# Side-chain swaps in an antibody against ribosomal protein uL11

The target is large ribosomal subunit protein uL11 from Aeropyrum pernix: MVKGSQVKPSTTELLLKAVSAKAPSGDPIHQKIGDLPFEKIVEIAIEKKPDLLAKTLKAAVKTILGSARSIGVTVDGKDPKEVTRQVDEGVYDAVLAKYEEKWEEAEG

The starting antibody Fv, numbered sequentially along each chain: VH: EVQLVQSGAEVKKPGASVKVSCKASGYTFTNYFMHWVRQAPGQGLEWIGGIHPDYDKPYYRRKFQGRVTMTADTSTSTVYMELSSLRSEDTAVYYCARLLGYDPDDDEISDYWGQGTLVTVSS VL: DVQVTQSPSSLSASVGDRVTITCRSSQSLLLNNGINPLSWYLHKPGKAPQLLIYDASTRASGVPDRFSGSGSGTDFTLTISSLQPEDFATYYCLQLKFQQYTFGQGTKVEIK

Predicted starting complex, target first:
């Protein structure tokens, strides 16, 4: 019972921690606060699975990419919108496959 | 269709507080900052501050620090701005606005503004 | 805080006139990526402000091509090439580089 009382961090808080930033960018289009490798986005998607509506890892990852874009975090040096397009085109399928078992095992 | 719908006009006495609401629809509420801007009669536009709904620390214009509180309720997709210790010079139309954000479907940059809320402070 | 000053404070013009409004920032708005986050707005009494130009020179969607923006660093210009009846309004620039976001004081464009 005691263990279940911890406050879960928001997606924004996880992203900020990952880039070591204090706050979201107030101008995320122009002023970036950090960059993450794609695999970190996948790890955050898996951690947030219980809170996401997404039914697949790919859909969850795209949700996290949207959050990253909203606060000024880039992914693999690119705008998260471009990364989302590349996910849809299958560019990251091999990386996603490495995490599929962790995704399926995650509670959510 | 993105919409920002604000609460109705308010009349207050000096020293009171006012809380204006802004209900958002038509987009992912937690993916965009919401800003507040006001215009007093005969004056220009003035930025008051902004809040990211997925983060709990708003940004305030320095002159309002200590008198303004912005909050977001993600369950209702509503942002609130409360201004305390009201003075006659706080009489203004208050706008919520989603400034310079990417539209989800076509990646165009857009603004969306609420209809404005008149707050009148009179003795 | 960054100060943003518009010139002129008001002007009178006729339909068809070319109108030029300037906006000067006390500090450079140029970002390392070459972008100037300065917007231009049109505002009429009783209506919400309307975005015309963002990033100093990019016209917002649906904005007629008679509106154009230019400038970089500290000096910016909004030009209306041929004023229309619906263009009589107050115009504002807004700087978005520094977190204490700052509107210019406004330029009222009135019918001559």
């Amino acid at each position: 019972m005691v263990k279940g009382s911890q406050v879960k961090p928001s997606t924004t808080e996880l992203l900020l921690k990952a880039v070591s930033a204090k706050a979201p960018s107030g101008d995320p289009i122009h002023q970036k606060i950090g960059d993450l490798p794609f695999e970190k986005i996948v790890e955050i998607a898996i951690e947030k699975k219980p809170d996401l509506l997404a039914k697949t890892l790919k859909a969850a990852v795209k949700t996290i990419l949207g959050s990253a874009r909203s606060i000024g975090v880039t992914v693999d040096g690119k705008d998260p919108k471009e990364v989302t397009r590349q996910v849809d085109e299958g560019v990251y399928d091999a990386v996603l496959a490495k995490y599929e078992e962790k995704w399926e095992e995650a509670e959510g | 269709e993105v919409q920002l719908v604000q609460s109705g006009a308010e009349v207050k006495k000096p020293g009171a507080s006012v809380k204006v609401s802004c209900k958002a629809s038509g987009y992912t509420f937690t993916n965009y900052f919401m800003h507040w801007v006001r215009q007093a009669p005969g004056q220009g536009l003035e930025w008051i501050g902004g809040i990211h709904p997925d983060y709990d620390k708003p940004y305030y214009r320095r002159k309002f620090q200590g008198r303004v509180t912005m909050t977001a309720d993600t369950s209702t997709s509503t942002v609130y701005m409360e201004l305390s210790s009201l003075r006659s010079e706080d009489t203004a139309v208050y706008y919520c606005a989603r400034l310079l954000g990417y539209d989800p479907d076509d990646d165009e940059i857009s603004d969306y503004w609420g209809q404005g809320t008149l707050v009148t402070v009179s003795s | 805080d960054v100060q943003v000053t518009q010139s002129p404070s008001s002007l009178s013009a006729s339909v068809g006139d070319r109108v030029t409004i300037t906006c000067r920032s006390s500090q450079s708005l140029l970002l390392n990526n070459g972008i100037n986050p300065l917007s231009w707005y049109l505002h009429k009494p009783g209506k919400a402000p309307q975005l015309l130009i963002y990033d100093a020179s990019t016209r917002a969607s649906g904005v007629p091509d008679r509106f154009s923006g230019s400038g970089s660093g500290t000096d910016f210009t909004l030009t209306i090439s041929s004023l229309q009846p619906e263009d009589f309004a107050t115009y504002y620039c807004l700087q978005l580089k520094f977190q204490q976001y700052t509107f210019g004081q406004g330029t009222k464009v009135e019918i001559k």

Every structure and outcome here is a prediction, and none rests on measurement.

## Heavy D107R and light L96K

Heavy Asp107 forms a salt bridge with target Arg69 and rests against target Lys81. Light Leu96 hydrogen-bonds through its backbone to target Gln31.

Predicted affinity following these swaps turns out far lower, so the starting design remains the incumbent, the best so far. The mutant has no reliable docked position. Arginine probably repels the basic residues that aspartate complements, though the lysine may also hurt.

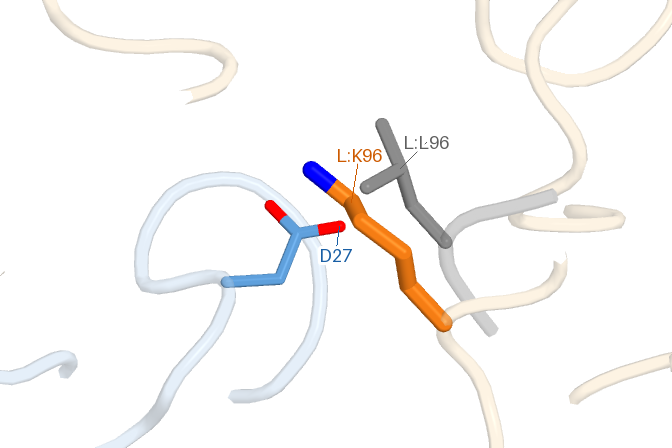
Light L96K near target Asp27, with the old side chain gray, the new one orange and the target blue. Throughout, dashed lines are the polar contacts of just the one model drawn; the discussion ignores those that don't recur across predictions.

## Heavy Y55F and light I35V

Heavy Tyr55 lies against target Thr12, Leu16, Ala23 and Pro24 and hydrogen-bonds to the Lys22 backbone. Light Ile35 touches target His30.

Modelled binding, given these swaps, stays about level, and the incumbent stands. Both smaller residues keep their packing. The Lys22 bond disappears with the hydroxyl, while heavy Asp56 and Lys57 pick up contacts at the target's N-terminus. The trimmed atoms seem dispensable.

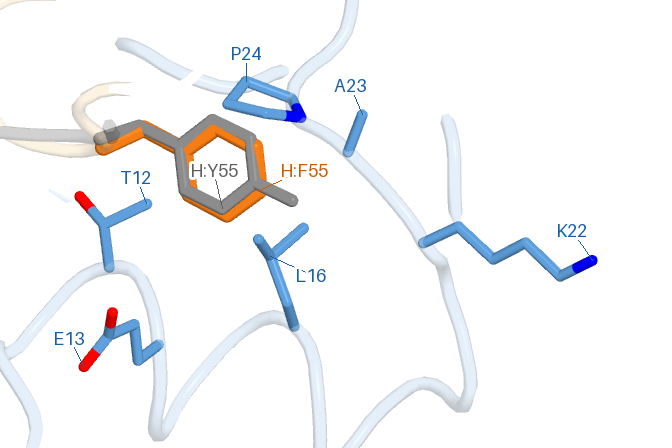
Heavy Y55F among target Thr12, Leu16, Lys22, Ala23 and Pro24.

## Heavy F33W, heavy H52F and light Y101R

Heavy Phe33 covers the target loop of Pro24, Ser25 and Gly26. Heavy His52 hydrogen-bonds to target Ser70 and touches Ile71, while light Tyr101 bonds to the target Gly26 backbone.

The computed call on this trio: better, making it the incumbent. Trp33 adds a hydrogen bond to the Ser25 backbone, Phe52 trades its predecessor's bond for packing across Pro24, Ser70 and Ile71, and Arg101 keeps the Gly26 bond. An indole donor and broader nonpolar contact plausibly help, but no swap is tested alone.

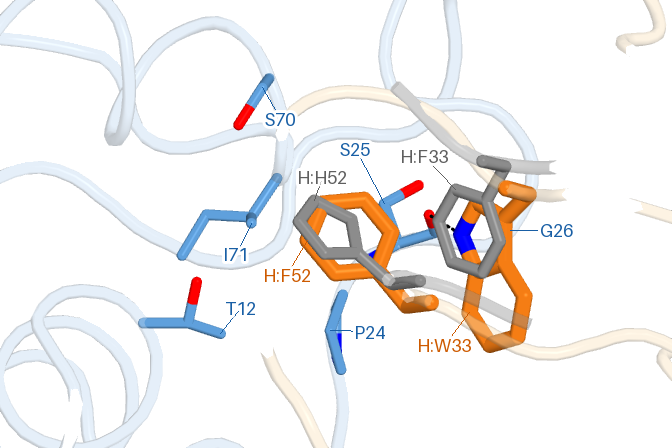
Heavy F33W and H52F with target Pro24, Ser25, Gly26, Ser70 and Ile71.

## Heavy W33H, heavy Y102D and light I35N

Heavy Trp33 holds the target's Pro24 loop, heavy Tyr102 leans on target Ile29 and Arg69, and light Ile35 meets target His30.

When these swaps are introduced, the predicted complex is far weaker, and they are dropped. Its geometry is too uncertain to read. Replacing three packing residues with smaller or more polar ones probably gives up too much buried surface.

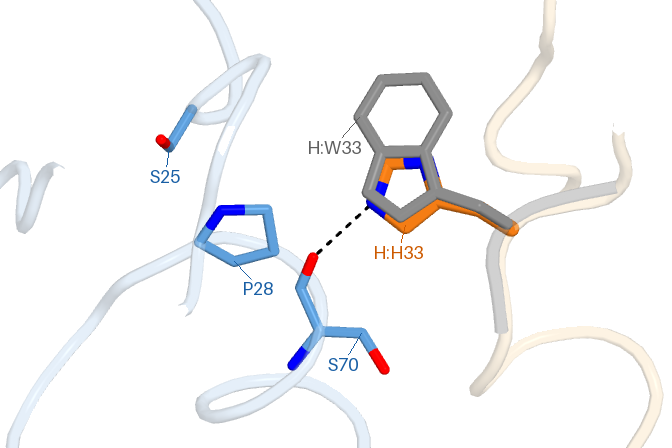
Heavy W33H near target Ser25, Pro28 and Ser70, with the old binder laid onto the new pose.

## Heavy N31D and light R101Y

Heavy Asn31 touches target Ser70, and light Arg101 bonds to the target Gly26 backbone.

Expected affinity turns out far lower, with no dependable binding mode, and the incumbent stays. Tyrosine at light 101 makes the Gly26 bond in the starting design, so suspicion falls on the new charge beside Ser70. However, tyrosine may no longer fit its altered surroundings.

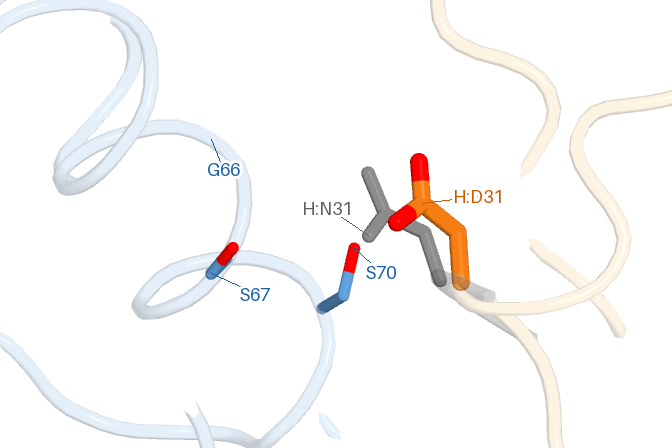
Heavy N31D beside target Gly66, Ser67 and Ser70.

## Light I35V and light P37V

Light Ile35 contacts target His30, while light Pro37 only grazes target Asp27 and Gln31.

Given both valines, predicted binding rises, and this mutant takes over. Val35 still meets His30, and Val37 brushes Asp27. Light Leu31 now packs against His30, while light Asn33 loses its bond to that residue's backbone. Removing proline may let the loop settle differently, though the swaps' effects are not separated.

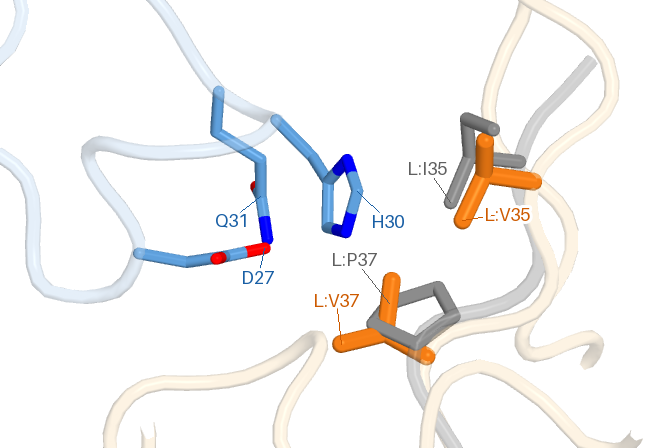
Light I35V and P37V with target Asp27, His30 and Gln31.

## Heavy W33Q and light D55S

Heavy Trp33 spans target Pro24 through Gly26. Light Asp55 touches and hydrogen-bonds to target His30.

The modelled verdict on this pair: far worse, so neither is kept. No trustworthy arrangement emerges. Glutamine lacks a flat ring to lay against the loop, and serine may be too short to reach His30; either could be responsible.

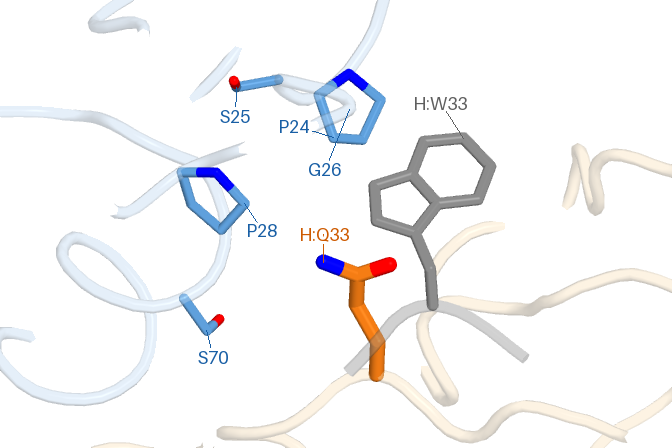
Heavy W33Q near target Pro24, Ser25 and Gly26.

## Heavy D54Y and heavy D107Q

Heavy Asp54 hydrogen-bonds to target Thr12, at both side chain and backbone, and through its own backbone to target Ser10. In the incumbent, heavy Asp107 forms salt bridges with target Arg69 and Lys81.

With these swaps, the computed complex is much weaker and cannot be placed reliably, so the incumbent holds. Tyrosine is probably too bulky for aspartate's niche at the start of a helix, and neutral glutamine cannot form salt bridges.

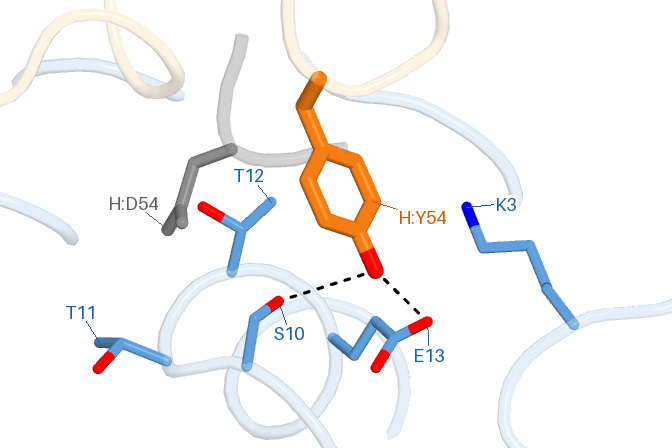
Heavy D54Y with target Ser10, Thr11, Thr12 and Glu13.

## Heavy Y55F

This swap now comes alone. Heavy Tyr55 still bonds to the target Lys22 backbone and covers Thr12, Leu16, Ala23 and Pro24.

Predicted affinity turns out essentially unchanged, and tyrosine stays. Phe55 loses the bond, keeps the packing and also touches target Glu13. The ring appears to do the work, perhaps because water can replace the hydroxyl as a bonding partner.

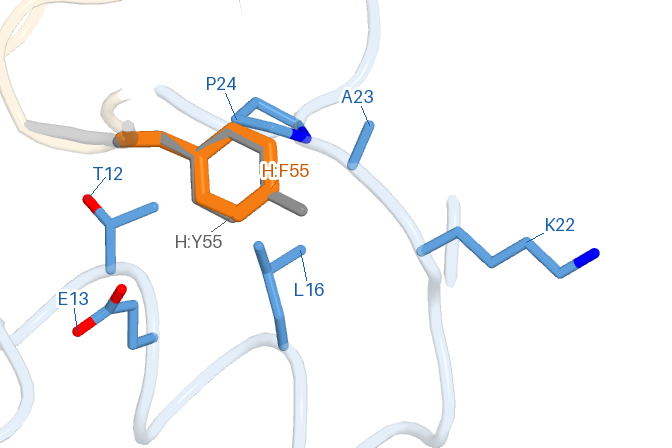
Heavy Y55F against target Thr12, Glu13, Leu16, Lys22 and Pro24.

## Heavy W33H and light K97H

Heavy Trp33 covers the target's Pro24 loop and bonds to its Ser25 backbone. The backbone of light Lys97 bonds to target Gln31.

Given two histidines, modelled binding stays roughly level, leaving the incumbent in place. His33 keeps the Ser25 bond and Gly26 contact. His97 scarcely reaches Gln31, but light Leu96 supplies a backbone bond instead. A smaller ring with a donor seems adequate, suggesting that the earlier W33H mutant suffers from its companion swaps or the combination.

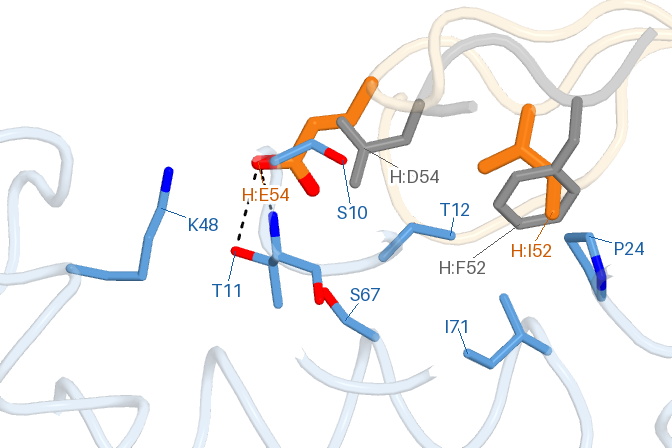
Heavy D54E and F52I with target Ser10, Thr12, Pro24 and Ile71.



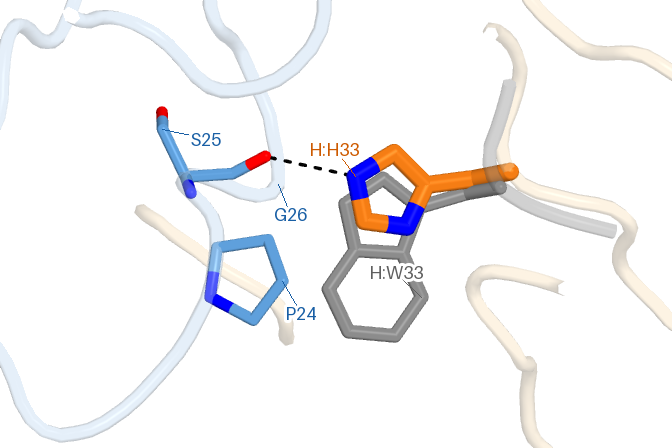
Heavy W33H beside target Pro24, Ser25 and Gly26.

## Heavy F52I and heavy D54E

This mutant comes just before the histidine pair in the run and starts from the same incumbent. Heavy Phe52 sits among target Thr12, Pro24, Ser70 and Ile71, and heavy Asp54 bonds to target Ser10 and Thr12.

The computed call: far worse, with no credible docking, and both are discarded. Although hydrophobicity and charge are preserved, isoleucine may underfill the ring's space and glutamate may overshoot aspartate's partners.

## Heavy D106T

Heavy Asp106 makes no lasting contact with the target.

When threonine is introduced, the predicted complex is slightly tighter, and the swap is kept. Thr106 has no steady partner on the target either, so contacts do not explain this small gain.

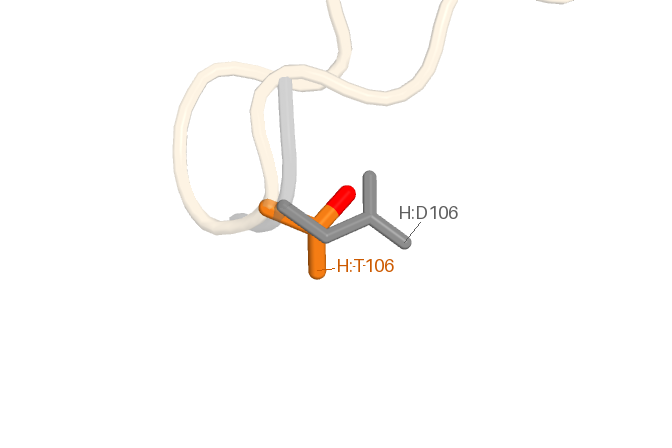
Heavy D106T, with no target residue near enough to draw.

## Heavy Y55F and heavy D56P

Heavy Tyr55 covers the target patch around Leu16 and bonds to the Lys22 backbone. Heavy Asp56 has no consistent target contact.

Expected affinity following this pair turns out slightly higher, giving a new incumbent. Phe55 retains most of the packing, and Pro56 skims target Glu13. Since Y55F alone is about neutral, proline is the likelier contributor, perhaps by stiffening the loop or removing a negative charge near Glu13.

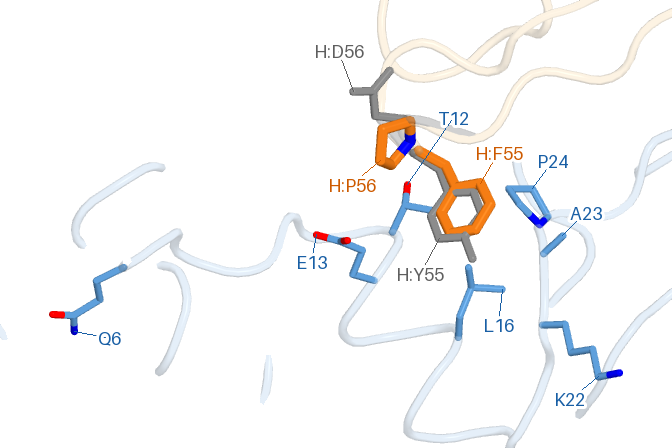
Heavy Y55F and D56P with target Thr12, Glu13, Leu16 and Lys22.

## Heavy P104E

Heavy Pro104 makes only glancing contact with target Lys81.

Given glutamate, computed binding rises, and the swap carries forward. Glu104 forms no stable target contact, which leaves the cause open. Longer-range attraction to target Arg69 and Lys81 is one possibility, and a freer loop is another.

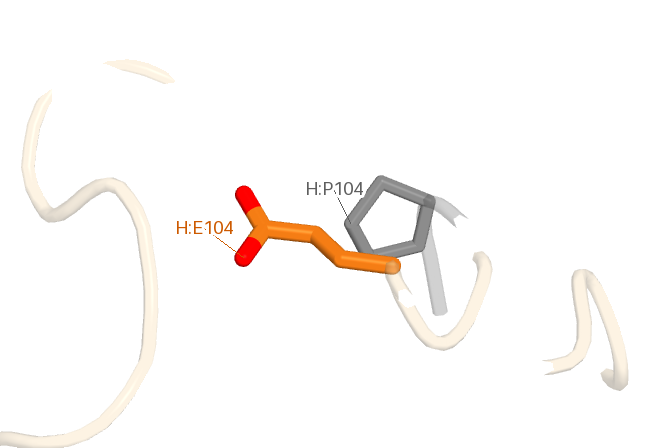
Heavy P104E, with no target residue within drawing range.

## Heavy D107W and heavy I109F

Heavy Asp107 pairs with target Arg69 and touches Lys81, while heavy Ile109 meets target Ile29.

The predicted verdict on these aromatics: far worse, and the incumbent remains. Trp107 touches Lys81 but loses the salt bridge. Phe109 reaches target Ile29 and His30, while light Leu31 and Asp55 stop packing against His30 and light Lys97 loses its Gln31 bond. Lost charge pairing and crowding may both contribute.

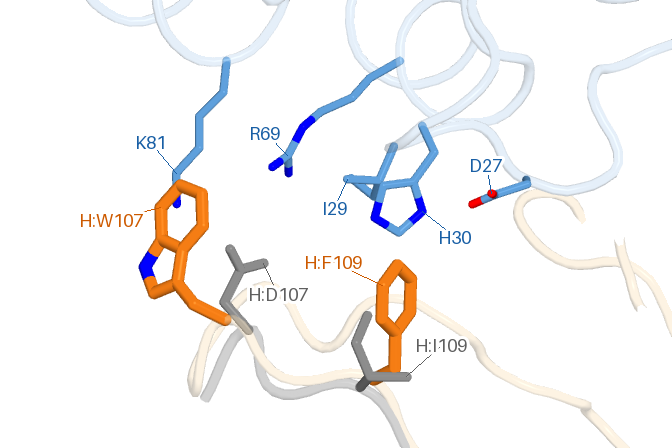
Heavy D107W and I109F near target Ile29, His30, Arg69 and Lys81, with the old binder laid onto the new pose.

## The resulting design and what the target favors

The overall best carries heavy F33W, H52F, Y55F, D56P, P104E and D106T with light I35V, P37V and Y101R. It is predicted to bind far better than the start, through a confidently modelled interface.

Its sequence: VH: EVQLVQSGAEVKKPGASVKVSCKASGYTFTNYWMHWVRQAPGQGLEWIGGIFPDFPKPYYRRKFQGRVTMTADTSTSTVYMELSSLRSEDTAVYYCARLLGYDEDTDEISDYWGQGTLVTVSS VL: DVQVTQSPSSLSASVGDRVTITCRSSQSLLLNNGVNVLSWYLHKPGKAPQLLIYDASTRASGVPDRFSGSGSGTDFTLTISSLQPEDFATYYCLQLKFQQRTFGQGTKVEIK

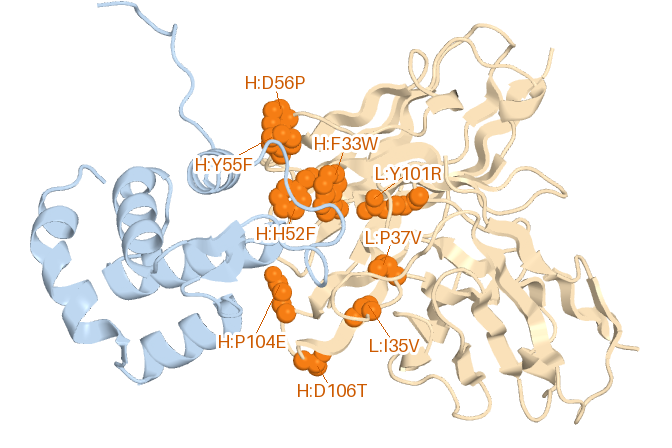
The final complex, with the target pale blue, the binder pale orange and changed side chains as orange spheres.

The predictions favor rings around target Pro24: tryptophan or possibly histidine at heavy 33, phenylalanine at heavy 52, and phenylalanine or tyrosine at heavy 55. They also favor keeping aspartate at heavy 54, facing target Thr12, and at heavy 107, facing target Arg69. Heavy Tyr102 and Ile109 supply packing against target Ile29. Light Leu31, Val35 and Asp55 surround target His30, and light Arg101 bonds to target Gly26.

Gains can also come from loop positions with little direct contact, such as heavy 104 and 106. The predictions discourage replacing either anchoring aspartate, exchanging interface rings for non-aromatic side chains, or adding negative charge beside target Ser70, although each of these warnings rests on mutants with several swaps.